Designing a minibinder against S-adenosylmethionine decarboxylase

The binder covers an exposed strand near the start of S-adenosylmethionine decarboxylase and a neighbouring helical surface, where greasy side chains lie among acidic ones. Its first strand pairs with the target's strand, while its second and third strands lie across the helices. All structures and binding effects here are computed estimates, which experiments would have to confirm.

Target sequence: MGVVAIKQIEPAQEVWGIASSIDIYDCDPDKIRDADYIKNFVRDLCDLIDMKRFGETQVVHFGEDEKVAGFSMVQLIETSLISAHFANMTNTTYLDVFSCKPYDPEVVKNFAAGYFGGSTTNINVTYRK

Starting binder sequence: DSRRLVVVVDMADITERELEEAVEELRRRGVDESVVEEFRREVRARMGSNEALWLVLKKVNGRWTLKVITYPRRRRQ

The predicted pose of the binder on its target:
């Protein structure tokens, strides 16, 4: 199947903001270890969900504890922030997207999973009042 | 009037029939013909490639625009 979906993004807001916690398992190890690729993901994600970035994307590798070593990322956006940790040992991406501008968490999950080549995901969505 | 459509296309699998069905759906949703043609061109240019394609259509000030996001699909072993 070549065309997966045509989706209209609805502007519905009953809450102050949406926070999505997304786990992406079995990611492509080369992609999650590439700082420039991670920066590209943040740019493209913000374009996808119409979020305006504020400042540079910070991508820093932490390696002291091998169990959790990997890149961490933070990006301020004008409507809140995006962050992630990319765990080397398990090739798992832990992505957080928090915004008071509405977005579709399922779209974000599918985009991020494809971008990092993950096979399965977990998502938890919090609606902040 | 800020409307957004997101179209996800797997370039390795898309057929001409599927492309034309998507084009007709965009027309049905009121997307400007020039943007529909741009969408067709962008998809056709990448048919059969190893790229994932996400097309974001956004209506701003009564006019539709198209943004194309691509990334390489994961290579399988």
């Amino acid at each position: 199947m070549g065309v997966v979906a045509i989706k209209q993004i609805e502007p519905a807001q009953e809450v102050w903001g949406i926070a999505s916690s997304i786990d992406i398992y079995d990611c492509d190890p080369d992609k999650i270890r590439d700082a420039d690729y991670i920066k590209n993901f943040v740019r493209d994600l913000c374009d996808l969900i119409d979020m305006k970035r504020f400042g540079e994307t910070q991508v820093v590798h932490f390696g002291e504890d091998e169990k959790v070593a990997g890149f961490s990322m933070v990006q301020l956006i004008e409507t809140s922030l995006i962050s992630a940790h990319f765990a080397n040992m398990t090739n798992t991406t832990y992505l957080d997207v928090f915004s008071c501008k509405p977005y579709d968490p399922e779209v974000v999950k599918n985009f991020a999973a494809g971008y990092f080549g993950g096979s399965t995901t977990n998502i938890n969505v919090t609606y902040r009042k | 009037d800020s409307r957004r459509l997101v179209v996800v296309v797997d370039m390795a699998d898309i057929t001409e029939r599927e492309l034309e069905e998507a084009v007709e759906e965009l027309r049905r949703r009121g997307v400007d013909e020039s943007v529909v043609e741009e969408f067709r061109r962008e998809v056709r240019a990448r048919m059969g490639s190893n790229e994932a394609l996400w097309l974001v259509l956004k209506k701003v000030n009564g006019r539709w625009t198209l943004k194309v996001i691509t990334y390489p699909r994961r290579r399988r072993q």

Each variant is compared with the reference, the best design so far, which at first is the starting binder. Substitutions are always in the binder.

What comes of serine in place of Asp32 and tyrosine in place of Trp54? The variant ranks about level with the reference and is not kept. Loop position 32 makes no lasting contact either way. On the second strand, tyrosine keeps tryptophan's hold on the target's Leu48 and Phe111 but loses Asn110, so a smaller aromatic ring seems adequate for this greasy patch.

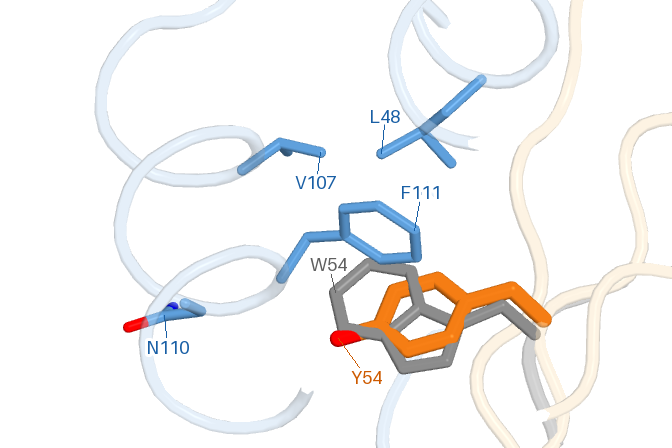
Tyrosine in place of Trp54, with target Leu48, Asn110 and Phe111; in close-ups the old side chain is gray, the new one orange and the target's residues blue. Throughout, dashed lines are the polar contacts of just the one model drawn; a bond that most other predictions lack is treated as absent in the text.

How does the first strand fare with valine in place of Arg4 and isoleucine in place of Leu5? The ranking is essentially unchanged, and the reference stays. Valine retains the backbone hydrogen bond to target Ile9 but gives up arginine's contact with Asp50. Isoleucine rests against target Gln8 as leucine does. Both β-branched residues suit a strand, which may offset the loss.

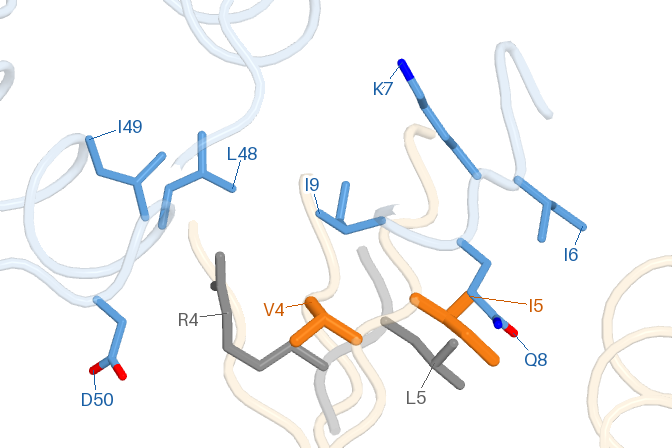
Valine in place of Arg4 and isoleucine in place of Leu5, with target Gln8, Ile9 and Asp50.

What about aspartate in place of Val6 and isoleucine in place of Val8, further along that strand? This variant ranks lower and is dropped. The backbone bonds to target Lys7 and Ala5 survive, and isoleucine also reaches Val4, but position 6 loses contact with target Ile9. A charge in this hydrophobic spot is the likely cost, though the substitutions are not tested separately.

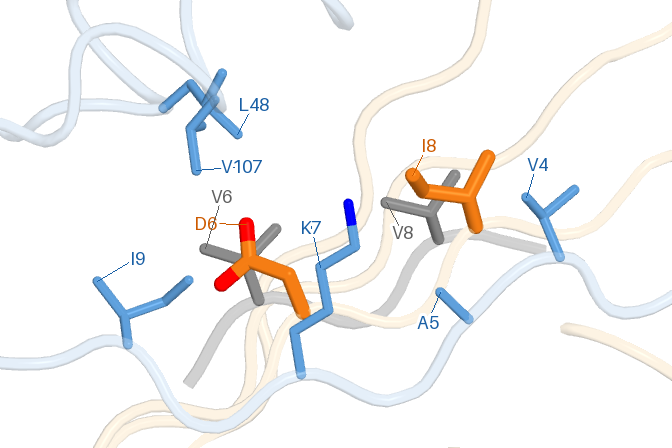
Aspartate in place of Val6 and isoleucine in place of Val8, with target Val4, Ala5, Lys7 and Ile9.

What follows from two loop substitutions, histidine in place of Asp10 and aspartate in place of Arg73? The variant ties with the reference, which stands. Where Asp10 only grazes the target, histidine forms a backbone bond with Gly2 and leans on Val4. Position 73 loses a faint contact with target Lys31, and binder Arg4 and Arg74 leave target Asp50 and Asp28. Gains and losses may cancel.

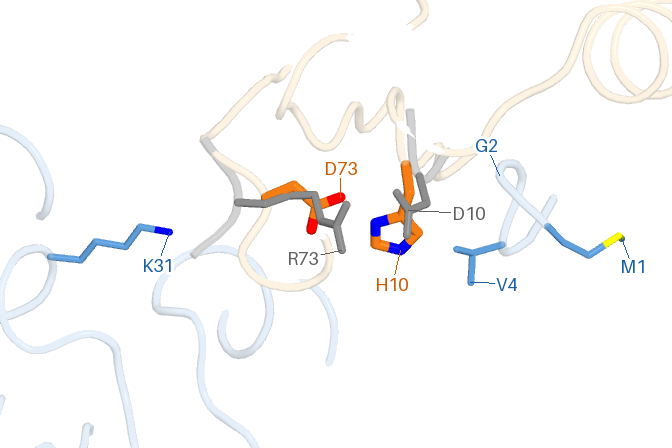
Histidine in place of Asp10 and aspartate in place of Arg73, with target Gly2, Val4 and Lys31.

How does the design respond to glutamine in place of Glu18 and glutamine in place of Tyr71? It ranks far lower, and both are discarded. Helix position 18 stays marginal to the interface. On the third strand, Tyr71 lies against target Phe111, Gly114 and Tyr115; glutamine trades the packing with Phe111 for a hydrogen bond to its backbone. Binder Pro72 also loses its bond to target Lys31. The missing ring between aromatic neighbours probably matters most.

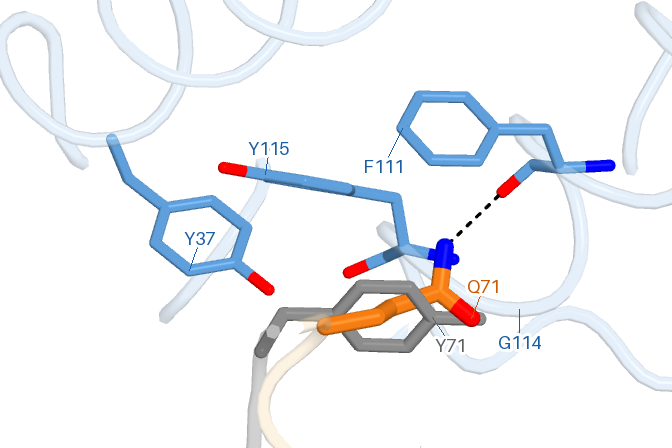
Glutamine in place of Tyr71, with target Phe111, Gly114 and Tyr115.

And aspartate in place of Glu18, with glutamate in place of Arg73? The ranking holds steady, so neither is adopted. The shorter acid at position 18 hydrogen-bonds to the backbone of target Gly2, while position 73 merely brushes Lys31 with either charge. These peripheral contacts appear to count for little.

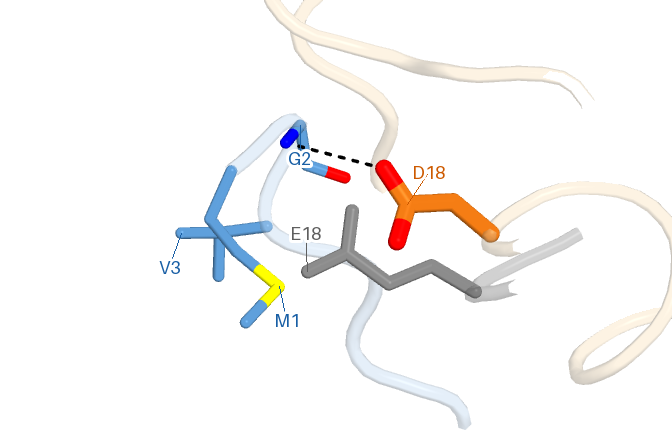
Aspartate in place of Glu18, with target Met1, Gly2 and Val3.

What is the effect of asparagine in place of Asp13 and leucine in place of Ile69? The variant ranks alongside the reference without replacing it. Asparagine, in a loop, settles against target Met1, which aspartate only skims. On the third strand, leucine meets the same target residues as isoleucine, Asp44, Leu48 and Phe111, suggesting that either hydrophobic shape fits.

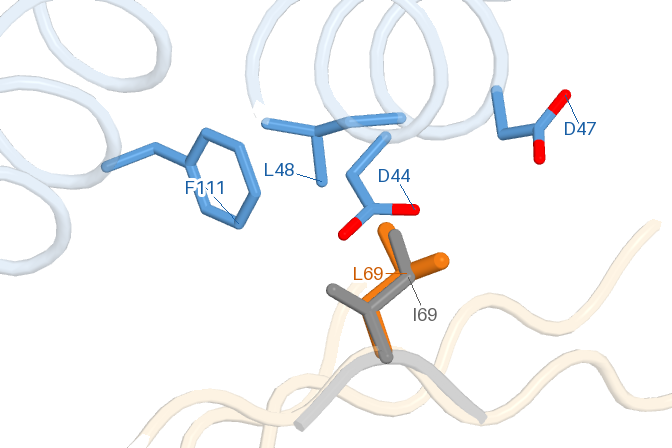
Leucine in place of Ile69, with target Asp44, Leu48 and Phe111.

Where do lysine in place of Arg3 and arginine in place of Lys58 leave the design? It ranks much as before, and the reference remains. Position 3, on the first strand, loses a glancing contact with target Gln8. Position 58, on the second, keeps its salt bridge to target Asp50, which either positive side chain can supply.

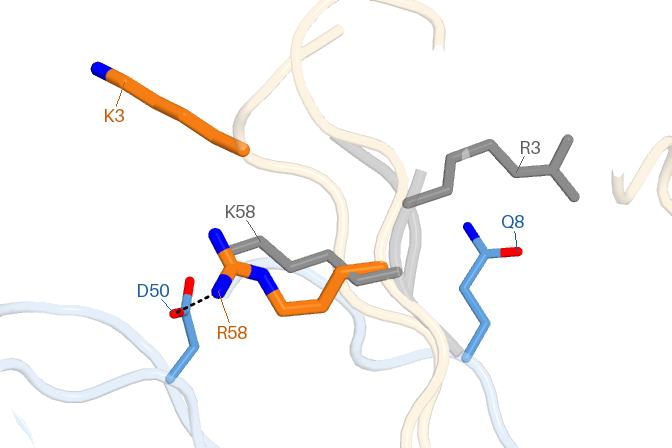
Arginine in place of Lys58 and lysine in place of Arg3, with target Gln8 and Asp50.

What happens with glutamate in place of Arg4 and phenylalanine in place of Val7? The variant ranks far lower and is set aside. No reliable binding arrangement is predicted, so the new contacts cannot be read. In the reference, Arg4 lies by target Asp50 and Val7 against target Ile6. Repulsion between acids, crowding by the larger ring, or both could be responsible.

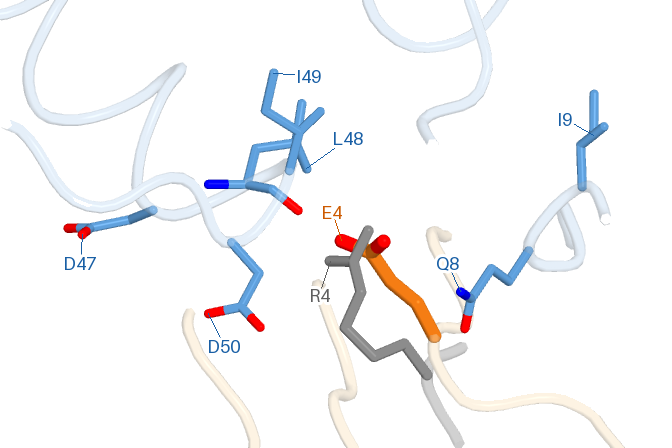
Glutamate in place of Arg4, with target Ile9, Asp47 and Asp50.

How does arginine in place of Asp13 do alongside tyrosine in place of Trp54? This variant ranks higher and becomes the reference. The long arginine lies against target Val3, as binder Asp10 now does, and binder Arg4 gains a hydrogen bond to the backbone of target Ile49. Tyrosine again covers target Leu48 and Phe111. Its neutral result in the earlier pairing points toward Arg13, though arginine is never tried alone.

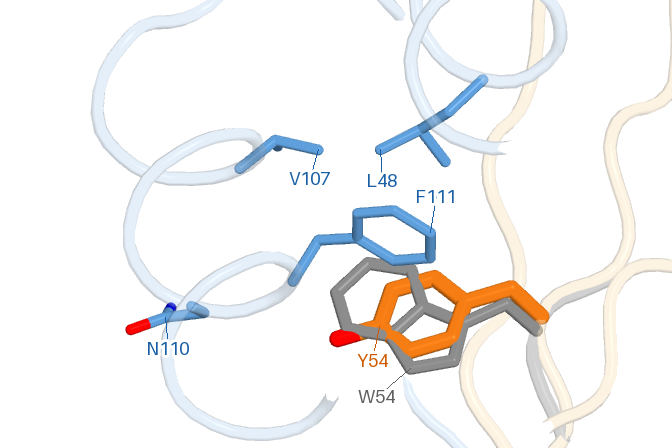
Tyrosine in place of Trp54, with target Leu48, Val107, Asn110 and Phe111.

What about valine in place of Ile14 and valine in place of Ala52? The variant draws level with the reference and is not retained. At loop position 14, the shorter side chain keeps target Val3 but no longer reaches Val4. Position 52, on the second strand, stays clear of the target. A little less packing near the target's tip seems tolerable.

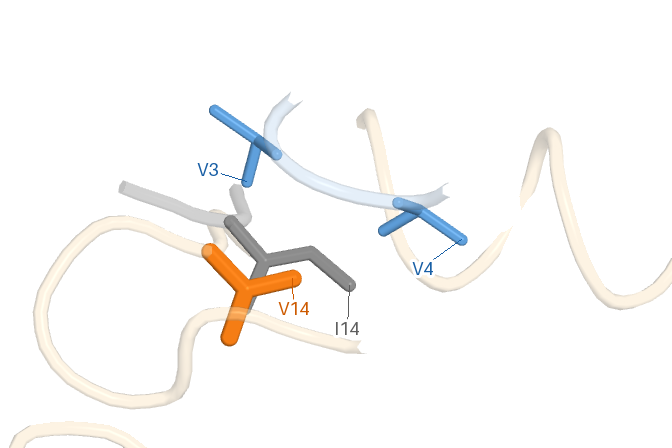
Valine in place of Ile14, with target Val3 and Val4.

How do valine in place of Arg4 and isoleucine in place of Leu5 fare in the current reference? Here they rank lower and are left out. Position 5 still meets target Gln8, but losing Arg4 now forfeits the bond to target Ile49 as well as the contact with Asp50. Binder Lys58 also comes near the like-charged target Lys101. A formerly harmless pair may cost more because arginine now does more.

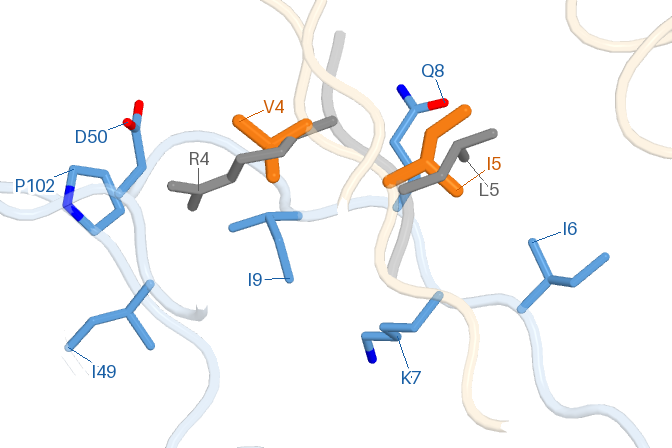
Valine in place of Arg4 and isoleucine in place of Leu5, with target Gln8, Ile9, Ile49 and Asp50.

What results from isoleucine in place of Val6 and aspartate in place of Arg13? The variant ranks lower, so the reference is unchanged. Isoleucine keeps valine's contacts with target Lys7, Ile9 and Leu48. The restored aspartate touches target Met1 instead of Val3, and binder Val9 and Asp10 lose their packing with target Val4 and Val3. This fits a role for Arg13, although isoleucine's extra bulk may contribute.

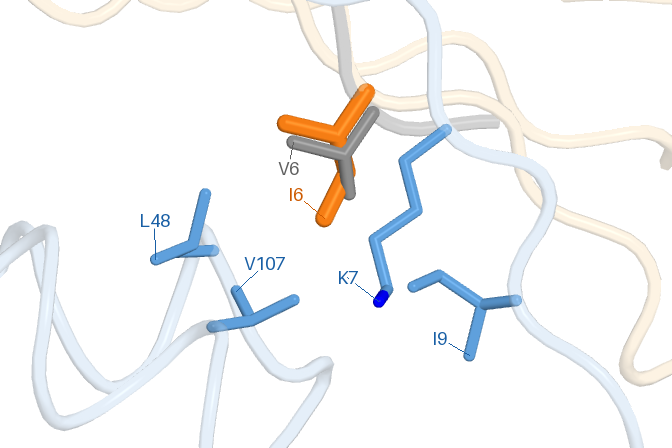
Isoleucine in place of Val6, with target Lys7, Ile9 and Leu48.

What do isoleucine in place of Val56 and tyrosine in place of Arg74 bring? The design ranks far lower, and neither is kept. On the second strand, isoleucine keeps target Leu48 and adds Asp47. In the tail, Arg74 hydrogen-bonds to the backbones of target Asp26 and Gly117 and lies by Asp28, whereas tyrosine only grazes Lys31. Losing arginine's reach and charge at this acidic loop is a plausible cause, though binder Lys58 also loses packing with target Asp50.

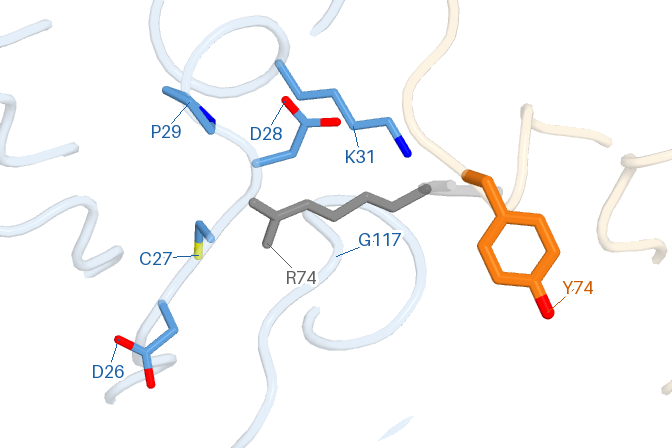
Tyrosine in place of Arg74, with target Asp26, Asp28, Lys31 and Gly117.

What comes of tyrosine in place of Asp10 and phenylalanine in place of Tyr54? The variant ranks far lower and is dropped. Position 10 loses its backbone bond and packing with target Val3, and binder Arg13 and Ile14 let go of that residue too. Phenylalanine still covers target Leu48 and Phe111. The bulky tyrosine may disturb the loop, but the missing hydroxyl at position 54 cannot be ruled out.

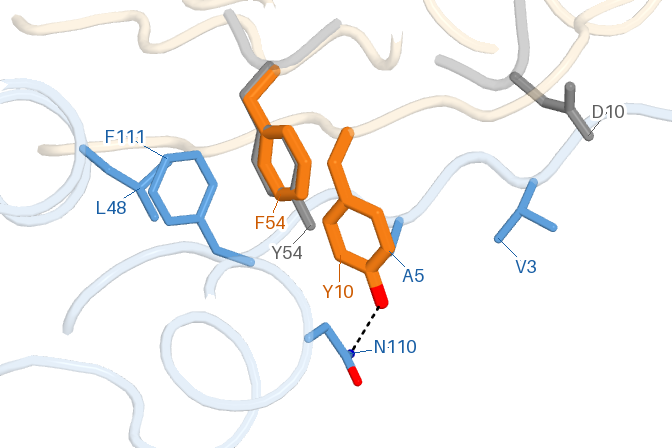
Phenylalanine in place of Tyr54 and tyrosine in place of Asp10, with target Val3, Leu48 and Phe111.

How does the binder do with lysine in place of Glu25 and glutamine in place of Lys67? It ranks lower, and the reference stands. Helix position 25 rests against target Ile6 with either charge. On the third strand, glutamine turns the salt bridge with target Asp47 into a neutral hydrogen bond, probably a weaker attraction. Binder Arg4 and Asp10 also lose their bonds to target Ile49 and Val3.

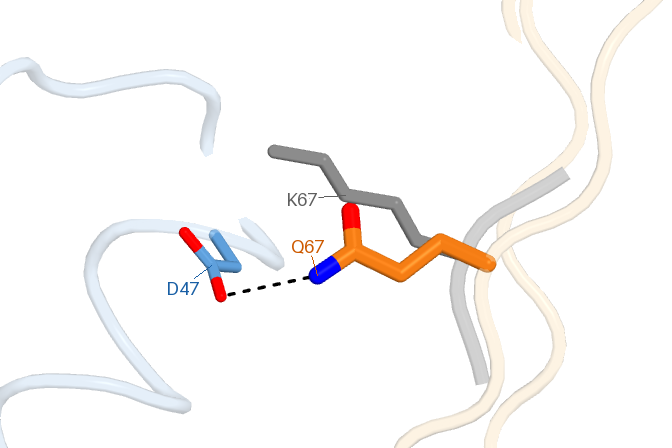
Glutamine in place of Lys67, with target Asp47.

What follows from leucine in place of Met11 and arginine in place of Pro72? The variant ranks higher and takes over as the reference. Loop position 11 has no lasting target contact, and arginine, on the third strand, gives up proline's backbone bond to target Lys31 and its contact with Tyr37, so local contacts do not explain the gain. Elsewhere, binder Tyr54 gains a hydrogen bond to the backbone of target Phe111, and binder Arg74 a salt bridge with target Asp28. Removing the rigid proline may let the tail settle differently, but leucine's share is unknown.

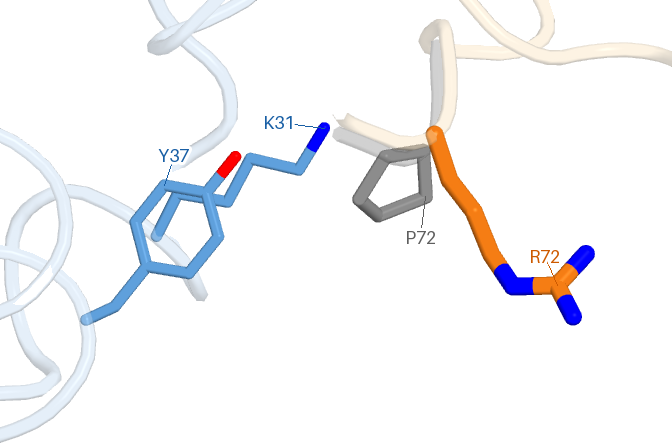
Arginine in place of Pro72, with target Lys31 and Tyr37.

What happens with aspartate in place of Lys58 and asparagine in place of Ile69? This variant ranks far lower and is not adopted. The prediction yields no dependable complex. Aspartate would put an acid where lysine pairs with target Asp50, and asparagine a polar group where isoleucine covers target Leu48 and Phe111. Either could do the damage.

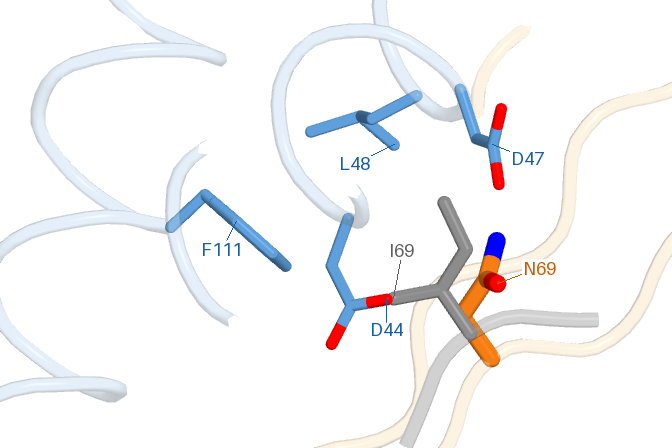
Asparagine in place of Ile69, with target Asp44, Asp47, Leu48 and Phe111.

The best design overall carries leucine in place of Met11, arginine in place of Asp13, tyrosine in place of Trp54 and arginine in place of Pro72. It ranks far higher than the starting binder, and its interface is predicted with confidence.

Final binder sequence: DSRRLVVVVDLARITERELEEAVEELRRRGVDESVVEEFRREVRARMGSNEALYLVLKKVNGRWTLKVITYRRRRRQ

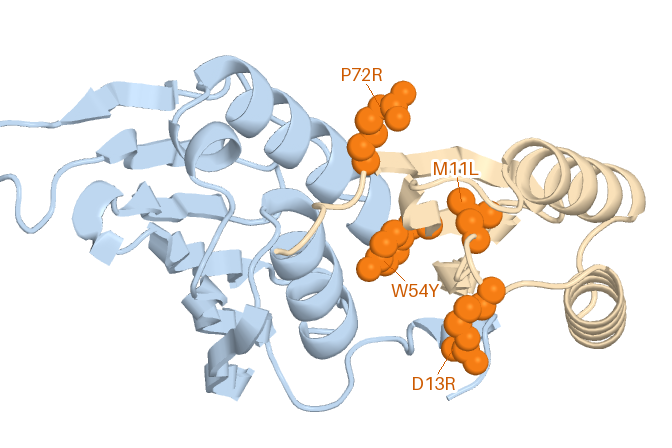
The final complex, with the target pale blue, the binder pale orange and the side chains that differ from the start as orange spheres.

The predictions favor a binder that pairs backbones with the target's strand from Val3 to Ile9, with compact valines at binder positions 6 and 7 and a loop, including Asp10 and Arg13, that stays against target Val3. Over target Leu48, Phe111 and Tyr115 they favor hydrophobic cover: tyrosine at binder positions 54 and 71, valine at 56, and isoleucine or leucine at 69. Around that patch they favor positive side chains, with binder Arg4 and lysine or arginine at 58 near target Asp50, Lys67 at target Asp47, and Arg74 at target Asp28.

Since the substitutions come in pairs, each position's share remains an inference. The modelled results argue against acids facing target Asp50, polar residues at binder positions 6, 69 and 71, large rings at 7 and 10, and the loss of positive charge at 67 or 74.